Scientist: The target is a Nudix hydrolase domain-containing protein from Candidatus Falkowbacteria.

Target sequence: MNSLTSRIILANRKKEILILKDKDSDYWGLLGGGVGSLESPAEGLVREIKEEISIELVHGLKLAGIEYRKDDKNSEIIFVFDGGILSDRDIGKIKPANEIGETRFMNILKAYEFLTPNMVRRLKLILSKTEKGIVYLENGQKI

Starting minibinder sequence: ERERLSDDDFSKAVRFFFELLAENDLDEEVLNLTAAQIFEAIREFADRFDRGDSVEEFLEIFRN

Computed backbone of the complex, before any changes:
């Protein structure tokens, strides 16, 4: 089974990144989710952002990383976007969906203590890049 | 030495596909495709790569 997922790194003016946790989960993650077969990666991401935190963010999405994950039964392409700094105005409009238990803006190093190991590996590789371009990963490893 | 793709090595096709697009300044064009189109484009790329076909003909799919 092949799927496509879009995730986004959003920061506030303090350079803290937005992370969130579903009510029924012990795990924190980045904003985003599955992309429908008839959506582009960006279209799916825009829809997920609106669904999860009620923000309409259609501009400033820059592709930062692509990860291919495969296990015995499933494969997934994960697009990771850099959304830059979310304005104070938009931050004030954040309204988490009912299934979202908590949202936090958190310093990146501290966020690594909350995010899943896969997300941490992914973020570290994407954020450690000093050059322009896209980071390519396979099962959490830079390629 | 160029790595050769196998039938079971779709992950290398994904890597080479996006690297090829980025090298040709076409990585933004993938954002115009649906998820279904992206998977089909990667499959077509992998088939062409395994046959040794010209990548330039493939790249024309993404150029306006």
């Amino acid at each position: 089974m092949n799927s496509l997922t879009s995730r986004i790194i959003l920061a506030n003016r303090k350079k803290e990144i937005l992370i969130l946790k579903d009510k029924d989960s012990d795990y924190w993650g980045l904003l985003g989710g599955g992309v429908g077969s008839l959506e582009s990666p960006a279209e799916g991401l825009v829809r997920e952002i609106k669904e999860e935190i009620s923000i309409e963010l259609v501009h400033g999405l820059k592709l930062a990383g692509i990860e291919y994950r495969k296990d015995d039964k499933n494969s997934e392409i994960i697009f990771v976007f850099d959304g830059g700094i979310l304005s104070d105005r938009d931050i004030g409009k954040i309204k988490p969906a009912n299934e979202i238990g908590e949202t936090r803006f958190m310093n990146i190093l501290k966020a690594y203590e909350f995010l899943t190991p896969n997300m941490v590996r992914r973020l570290k590789l994407i954020l450690s890049k000093t050059e322009k371009g896209i980071v390519y990963l396979e099962n959490g490893q830079k390629i | 030495e160029r790595e050769r793709l196998s039938d079971d090595d779709f992950s290398k096709a994904v890597r080479f596909f996006f690297e090829l697009l980025a090298e040709n300044d076409l990585d933004e064009e993938v954002l115009n495709l649906t998820a279904a189109q992206i998977f089909e484009a990667i499959r077509e790329f992998a088939d062409r790569f395994d046959r040794g076909d010209s990548v330039e003909e493939f790249l024309e799919i993404f150029r306006n």

Colleague: All structures and binding effects here are computational predictions, not experimental measurements.

Scientist: Is predicted binding gained or reduced with D27V and V30L in the binder?

Colleague: Gained, so this design becomes the reference. Both replacements sit in helix 2. V27 keeps aspartate's contact with target I134 and adds Y136, while the longer L30 reaches target F79, which valine missed. Fuller contact with these nonpolar side chains probably helps, though neither replacement can be credited alone.

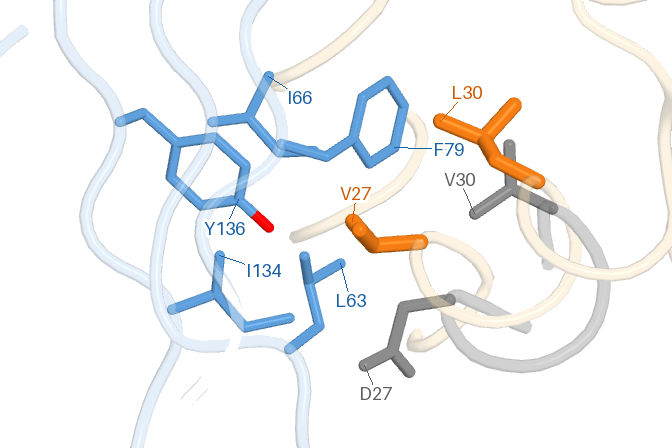
D27V and V30L near target I134, Y136 and F79, with old side chains gray, new ones orange and target residues blue. These views use one predicted model apiece and draw its polar contacts as dashes; only those that persist from model to model count as bonds in the text.

Scientist: So if I introduce A22V, A36Q and I38R, does predicted binding go down?

Colleague: Yes, it drops sharply, and no reliable pose emerges. In the reference, binder A22 rests on target Y136, A36 on S37, and I38 on L4 and P41. Arginine in that last, hydrophobic spot is a plausible culprit, but the cause is unresolved.

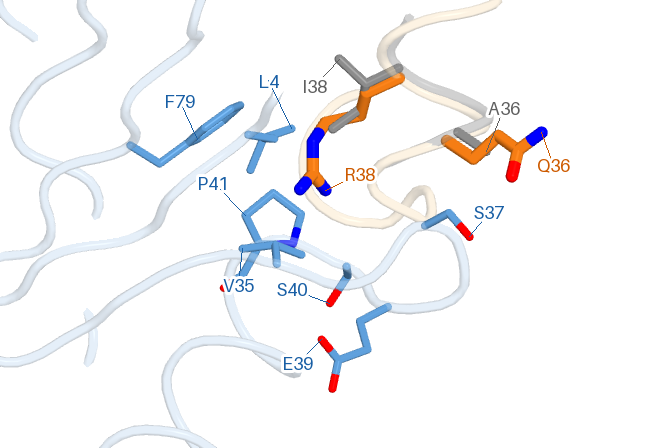
I38R and A36Q laid onto the reference's pose, near target L4, S37 and P41.

Scientist: Do E19T, A36S and I42W make a better or a worse binder in the predictions?

Colleague: A worse binder. S36 adds a hydrogen bond to target S37's backbone, and W42 reaches target Y68 and I77, where isoleucine only grazed I77. T19 loses a faint touch on target I143. These mostly added contacts don't explain the decline.

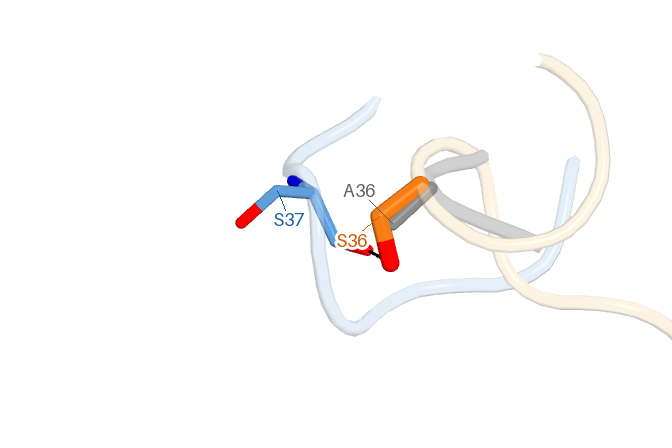
A36S beside target S37.

Scientist: Statement: S11D with V27E would impair predicted recognition of the target. True?

Colleague: Not true; recognition is expected to improve, and this becomes the reference. In helix 1, serine only brushed the target, whereas D11 hydrogen-bonds to target Y68 and forms a salt bridge with K70. E27 keeps target I134 but gives up Y136. The new polar contacts may outweigh that loss.

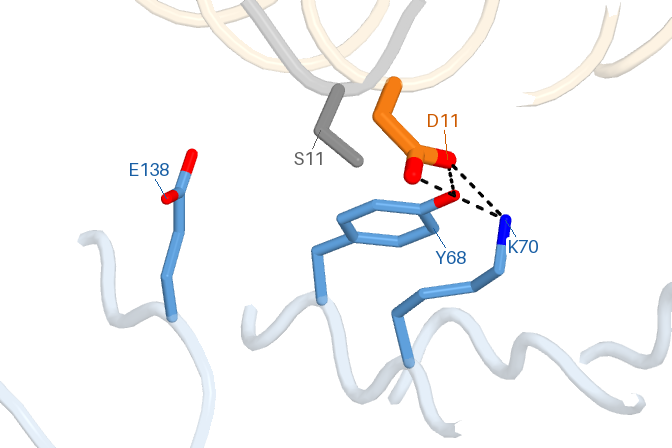
S11D near target Y68, K70 and E138.

Scientist: If the reference acquires V14R, T34I and F39L, which direction would predicted binding move?

Colleague: Steeply downward, most likely, with no trustworthy pose. Binder V14 lay against target Y68, T34 hydrogen-bonded to the backbone of S37, and F39 covered N2, S3, L4 and I77. Crowding at 14, losing the hydroxyl at 34 or losing the ring at 39 could each contribute.

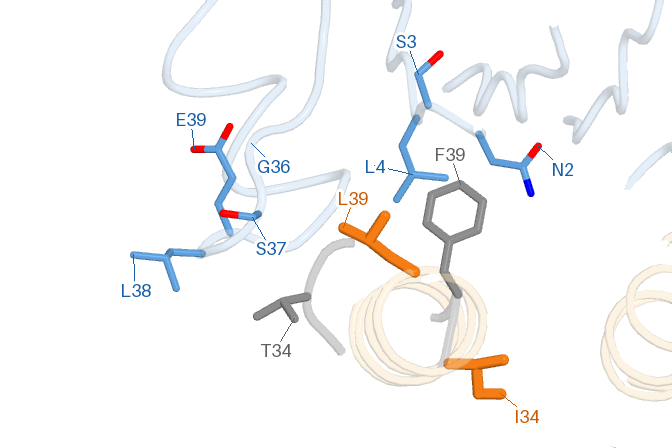
F39L and T34I near target N2, S3, L4 and S37.

Scientist: Is binding predicted to be gained or reduced with V14A, E19H and L33Y?

Colleague: Gained, making this the reference. A14 still touches target Y68, and binder R15 and F18 now reach that ring too, perhaps because alanine leaves room. H19 settles against target I143, while the loop residue Y33 stays as peripheral as leucine was. Binder D11 loses its salt bridge to target K70. The gain belongs to the three together.

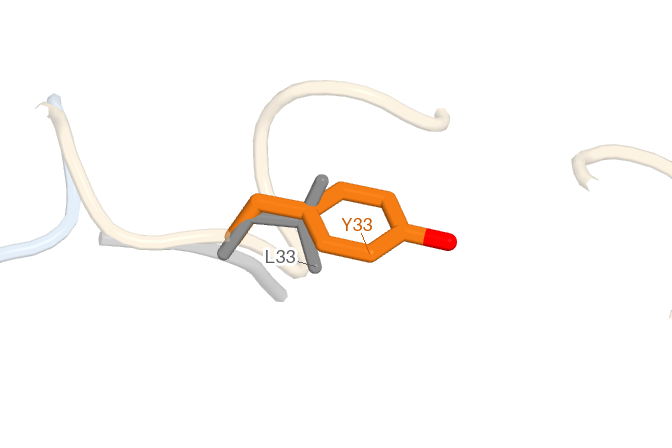
L33Y, with no target residue close enough to be drawn.

Scientist: So if I add F18L and A36L, does modelled binding go down?

Colleague: No, it holds about steady, and the reference stays. L18 misses target I66 but keeps Y68, I77 and Y136, so leucine seems an adequate hydrophobic substitute. L36 preserves the backbone hydrogen bond with target S37, which needs no particular side chain.

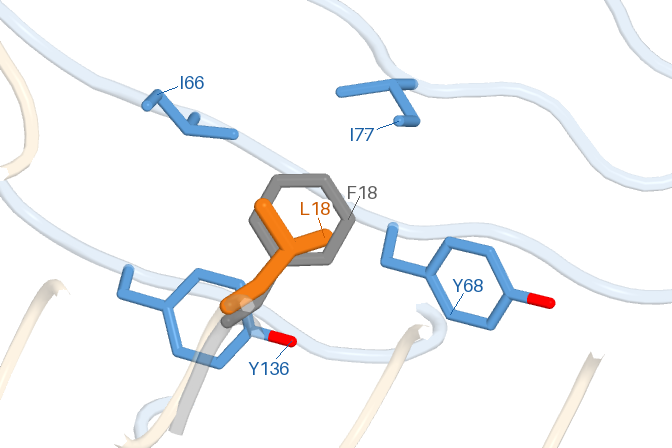
F18L among target I66, Y68, I77 and Y136.

Scientist: Would H19L, E27H and Y33L give a better or a worse predicted binder?

Colleague: A much worse binder. In the current reference, E27 lies on target I66 and I134 and forms a salt bridge with K132; H27 keeps only I134. L19 and L33 match their predecessors' contacts, but binder R15 and F18 leave target Y68. Losing the acid beside a lysine may be part of the cost.

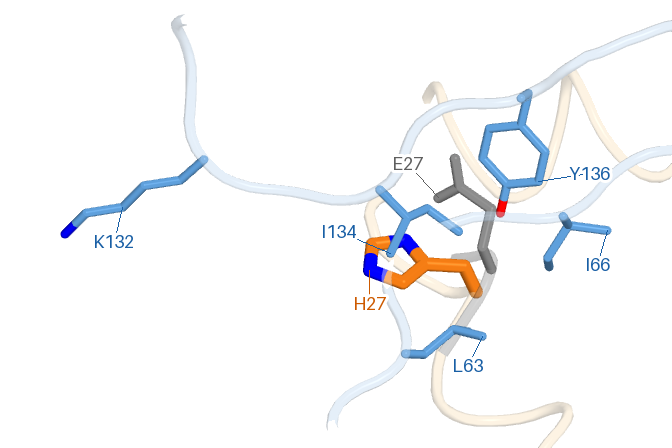
E27H near target I66, K132 and I134.

Scientist: Statement: E1H with T34S would impair modelled recognition. True?

Colleague: Not true; predicted recognition stays about steady. Binder position 1 has no lasting target contact either way. In the loop before helix 3, S34 loses contact with target E39 but keeps the hydrogen bond to S37's backbone, suggesting that threonine's hydroxyl matters more than its methyl.

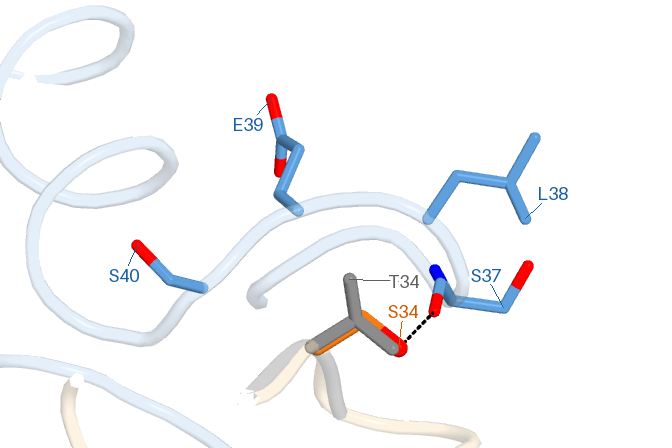
T34S beside target S37, L38 and E39.

Scientist: Suppose the reference acquires D11A and L31I. Which way would computed binding move?

Colleague: Far downward, most likely. L31, in helix 2, nestles among target P41, L63, F79 and F81, whereas I31 merely skims S40. Isoleucine branches nearer the backbone and may fit that hydrophobic patch poorly. A11 also loses the hydrogen bond to target Y68 and the contact with K70, so the blame can't be divided.

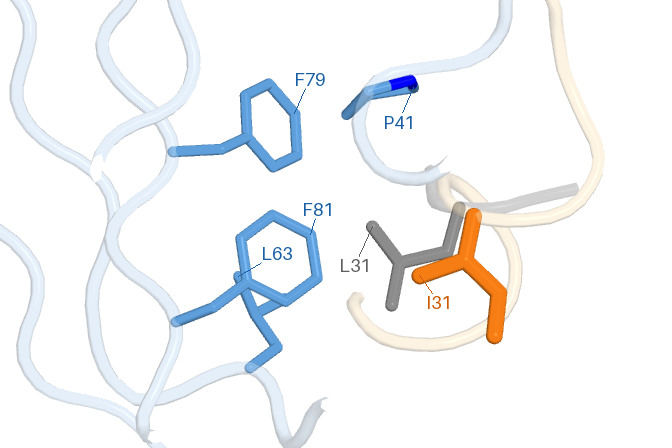
L31I near target P41, L63, F79 and F81.

Scientist: Is predicted binding gained or reduced with D11A and N32H?

Colleague: Greatly reduced. Neither residue at binder position 32 steadily touches the target, which points toward D11A. Alanine still meets target Y68 and K70 but cannot make the hydrogen bond, and binder R15 and F18 again slip off Y68. The aspartate may help hold helix 1 against that ring.

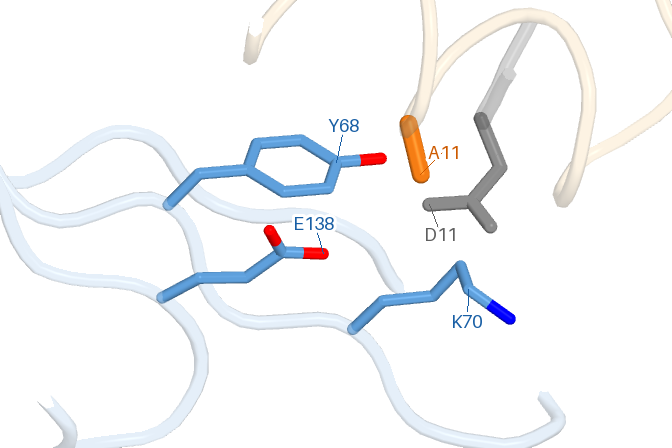
D11A near target Y68, K70 and E138.

Scientist: So if I introduce F18V, D25W and A36T, does expected binding go down?

Colleague: Yes, it drops a long way. V18 retains only target Y68, losing I66, I77 and Y136, and W25 forfeits a loop salt bridge with target K132. T36 adds a hydrogen bond to target S37's backbone, though it no longer packs there. The lost hydrophobic coverage and charge pairing probably dominate.

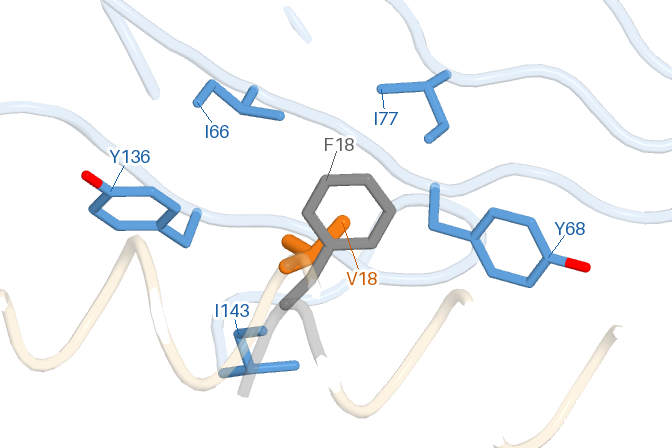
F18V near target I66, Y68, I77 and Y136.

Scientist: Do T34S and A35K make the binder better or worse, as modelled?

Colleague: Neither; it stays comparable. S34 reproduces threonine's contacts. K35, at the start of helix 3, keeps its backbone hydrogen bond with target E39 and additionally reaches V35 and G36. Binder I38 meanwhile loses target L4 and F79, perhaps offsetting that.

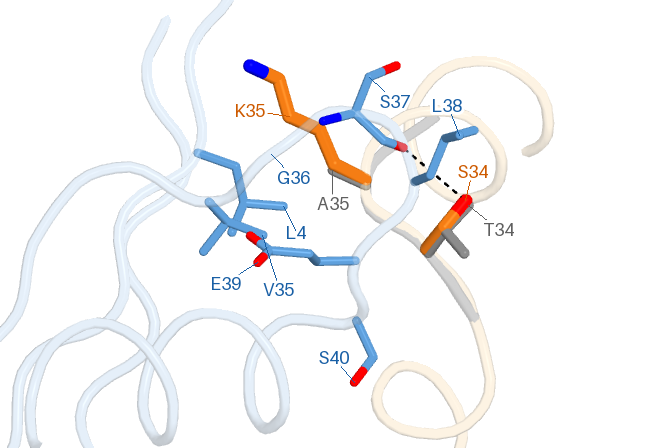
A35K and T34S along target V35, G36, S37 and E39.

Scientist: Statement: F18V with T34K would impair predicted recognition. True?

Colleague: True, and severely. V18 loses target I66 and Y136, again suggesting that valine is too short here. K34 trades the hydrogen bond to target S37 for a salt bridge with E43, and binder D11 regains its bridge to target K70. Those charge pairs apparently don't compensate.

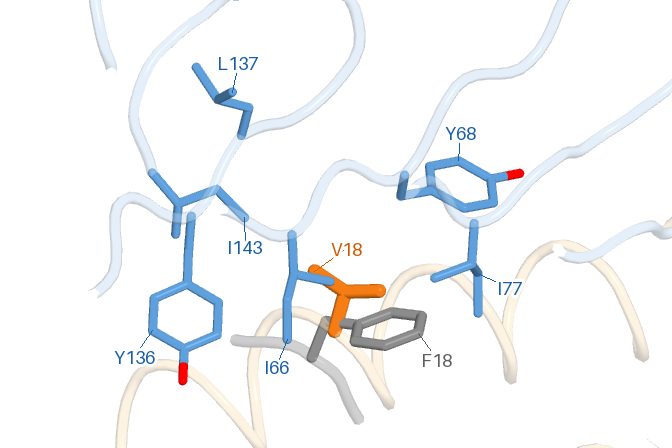
F18V near target I66, Y68, I77 and Y136.

Scientist: If the reference takes on D11A, A22L and T34S, where would modelled binding go?

Colleague: Downward, most likely. A11 again lacks the hydrogen bond to target Y68. L22 gains target I134 but loses alanine's backbone hydrogen bond to K132. S34 keeps its bond to target S37 and was tolerated before, so the other replacements are likelier causes.

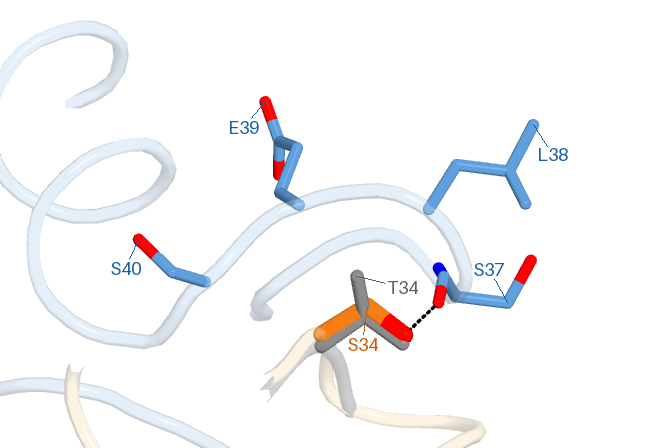
T34S beside target S37, L38 and E39.

Scientist: Is computed binding gained or reduced with F18L and F39Y?

Colleague: Neither; it's essentially unchanged. L18 once more holds target Y68, I77 and Y136. Y39, in helix 3, keeps target N2, S3 and I77, exchanging contact with L4 for a hydrogen bond to S3's backbone. This partly polar site seems to accept either ring.

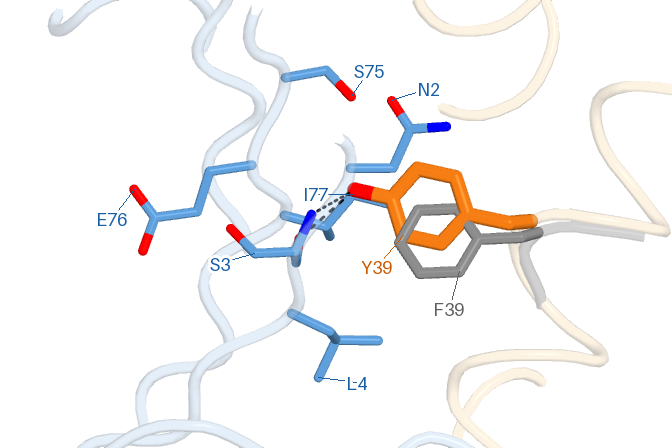
F39Y near target N2, S3, L4 and I77.

Scientist: So if I put in F18Y and A22I, does predicted binding go down?

Colleague: Yes, it falls steeply. Y18 keeps target I66, I77 and Y136 but loses Y68, and I22 stays on Y136 without the backbone hydrogen bond to K132. The added hydroxyl may suit this nonpolar site poorly, or the bulk at 22 may push helix 1 away.

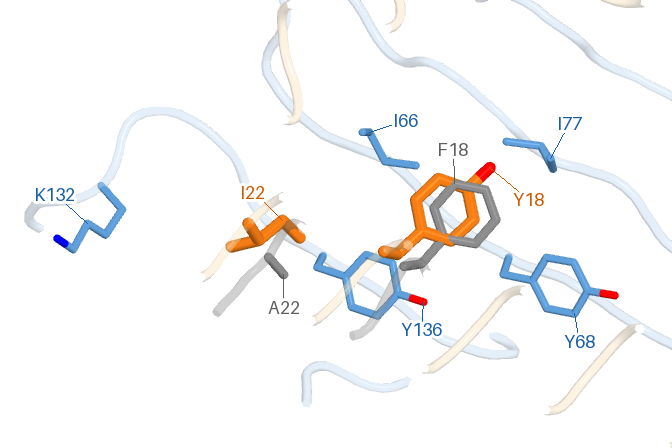
F18Y and A22I near target I66, Y68, K132 and Y136.

Scientist: Would L30A and A35M yield a better or a worse binder, by prediction?

Colleague: A far worse binder, with no dependable pose. L30 lay against target F79, which alanine is probably too short to reach. A35 sat against target L4 and S37. Since a long lysine was tolerated at 35, I suspect L30A more, though methionine could behave differently.

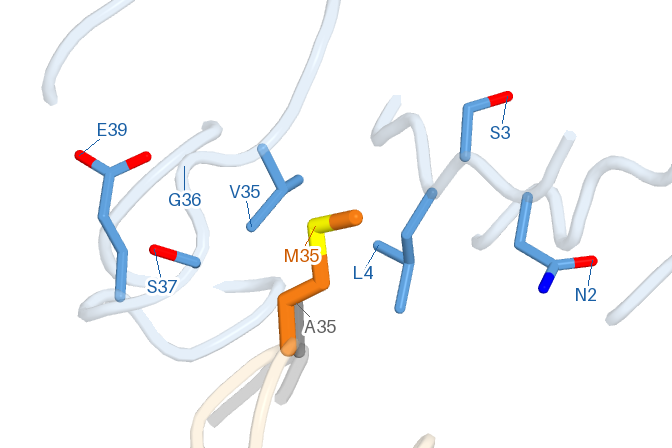
A35M near target L4, S37 and E39.

Scientist: Statement: E27K with L30M would impair computed recognition. True?

Colleague: True, recognition is expected to suffer. Neither new residue holds a steady target contact: K27 loses I66, I134 and K132, and M30 loses F79. Placing a positive charge near target K132 plausibly repels helix 2, but the replacements aren't separated.

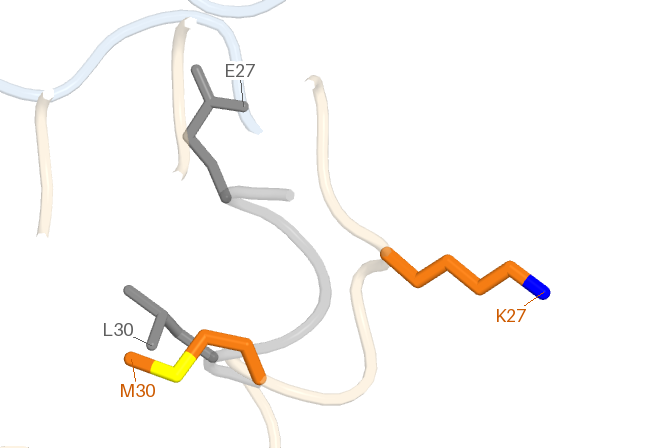
E27K and L30M with the old binder laid onto the new pose, and no target residue close enough to be drawn.

Scientist: Which design comes out best overall?

Colleague: The reference established by V14A, E19H and L33Y, which also carries S11D, D27E and V30L relative to the start. It is predicted to bind far better than the starting design, with a confidently modelled interface.

Its sequence: ERERLSDDDFDKAARFFFHLLAENDLEEELLNYTAAQIFEAIREFADRFDRGDSVEEFLEIFRN

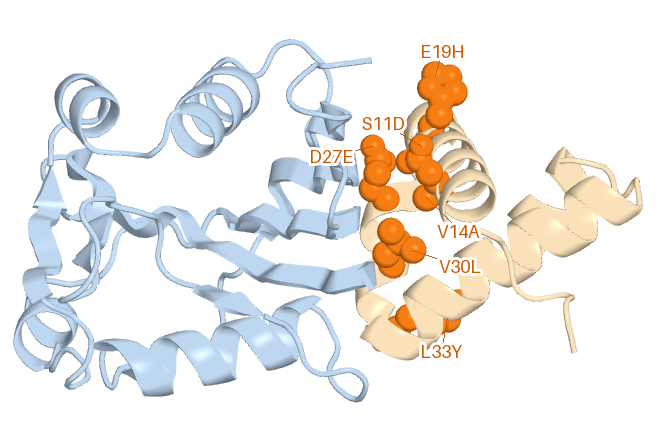
The whole final complex, with the target pale blue, the binder pale orange and side chains that differ from the start as orange spheres.

Scientist: What does this target want from a binder?

Colleague: The predictions favor a hydrophobic center with polar anchors around it. Binder position 18 suits phenylalanine or leucine against target Y68, I77 and Y136. Leucines at 30 and 31 cover the patch around target F79, joined by binder I38, while phenylalanine or tyrosine at 39 meets the target's N-terminal residues.

Around these, they favor aspartate at binder position 11 for target Y68, acids at 25 and 27 for target K132, and alanine at 14 and 22. Threonine or serine at 34 hydrogen-bonds to target S37. Binder positions 35 and 36 grip that target loop through their backbones and allow some side-chain variety.

Since the replacements came in groups, the cautions are inferences. The predictions argue against alanine at 11, valine at 18, larger residues at 22, removing the acids near target K132, swapping out the leucines at 30 and 31, or losing the hydroxyl at 34. Extra contacts alone don't ensure better predicted binding.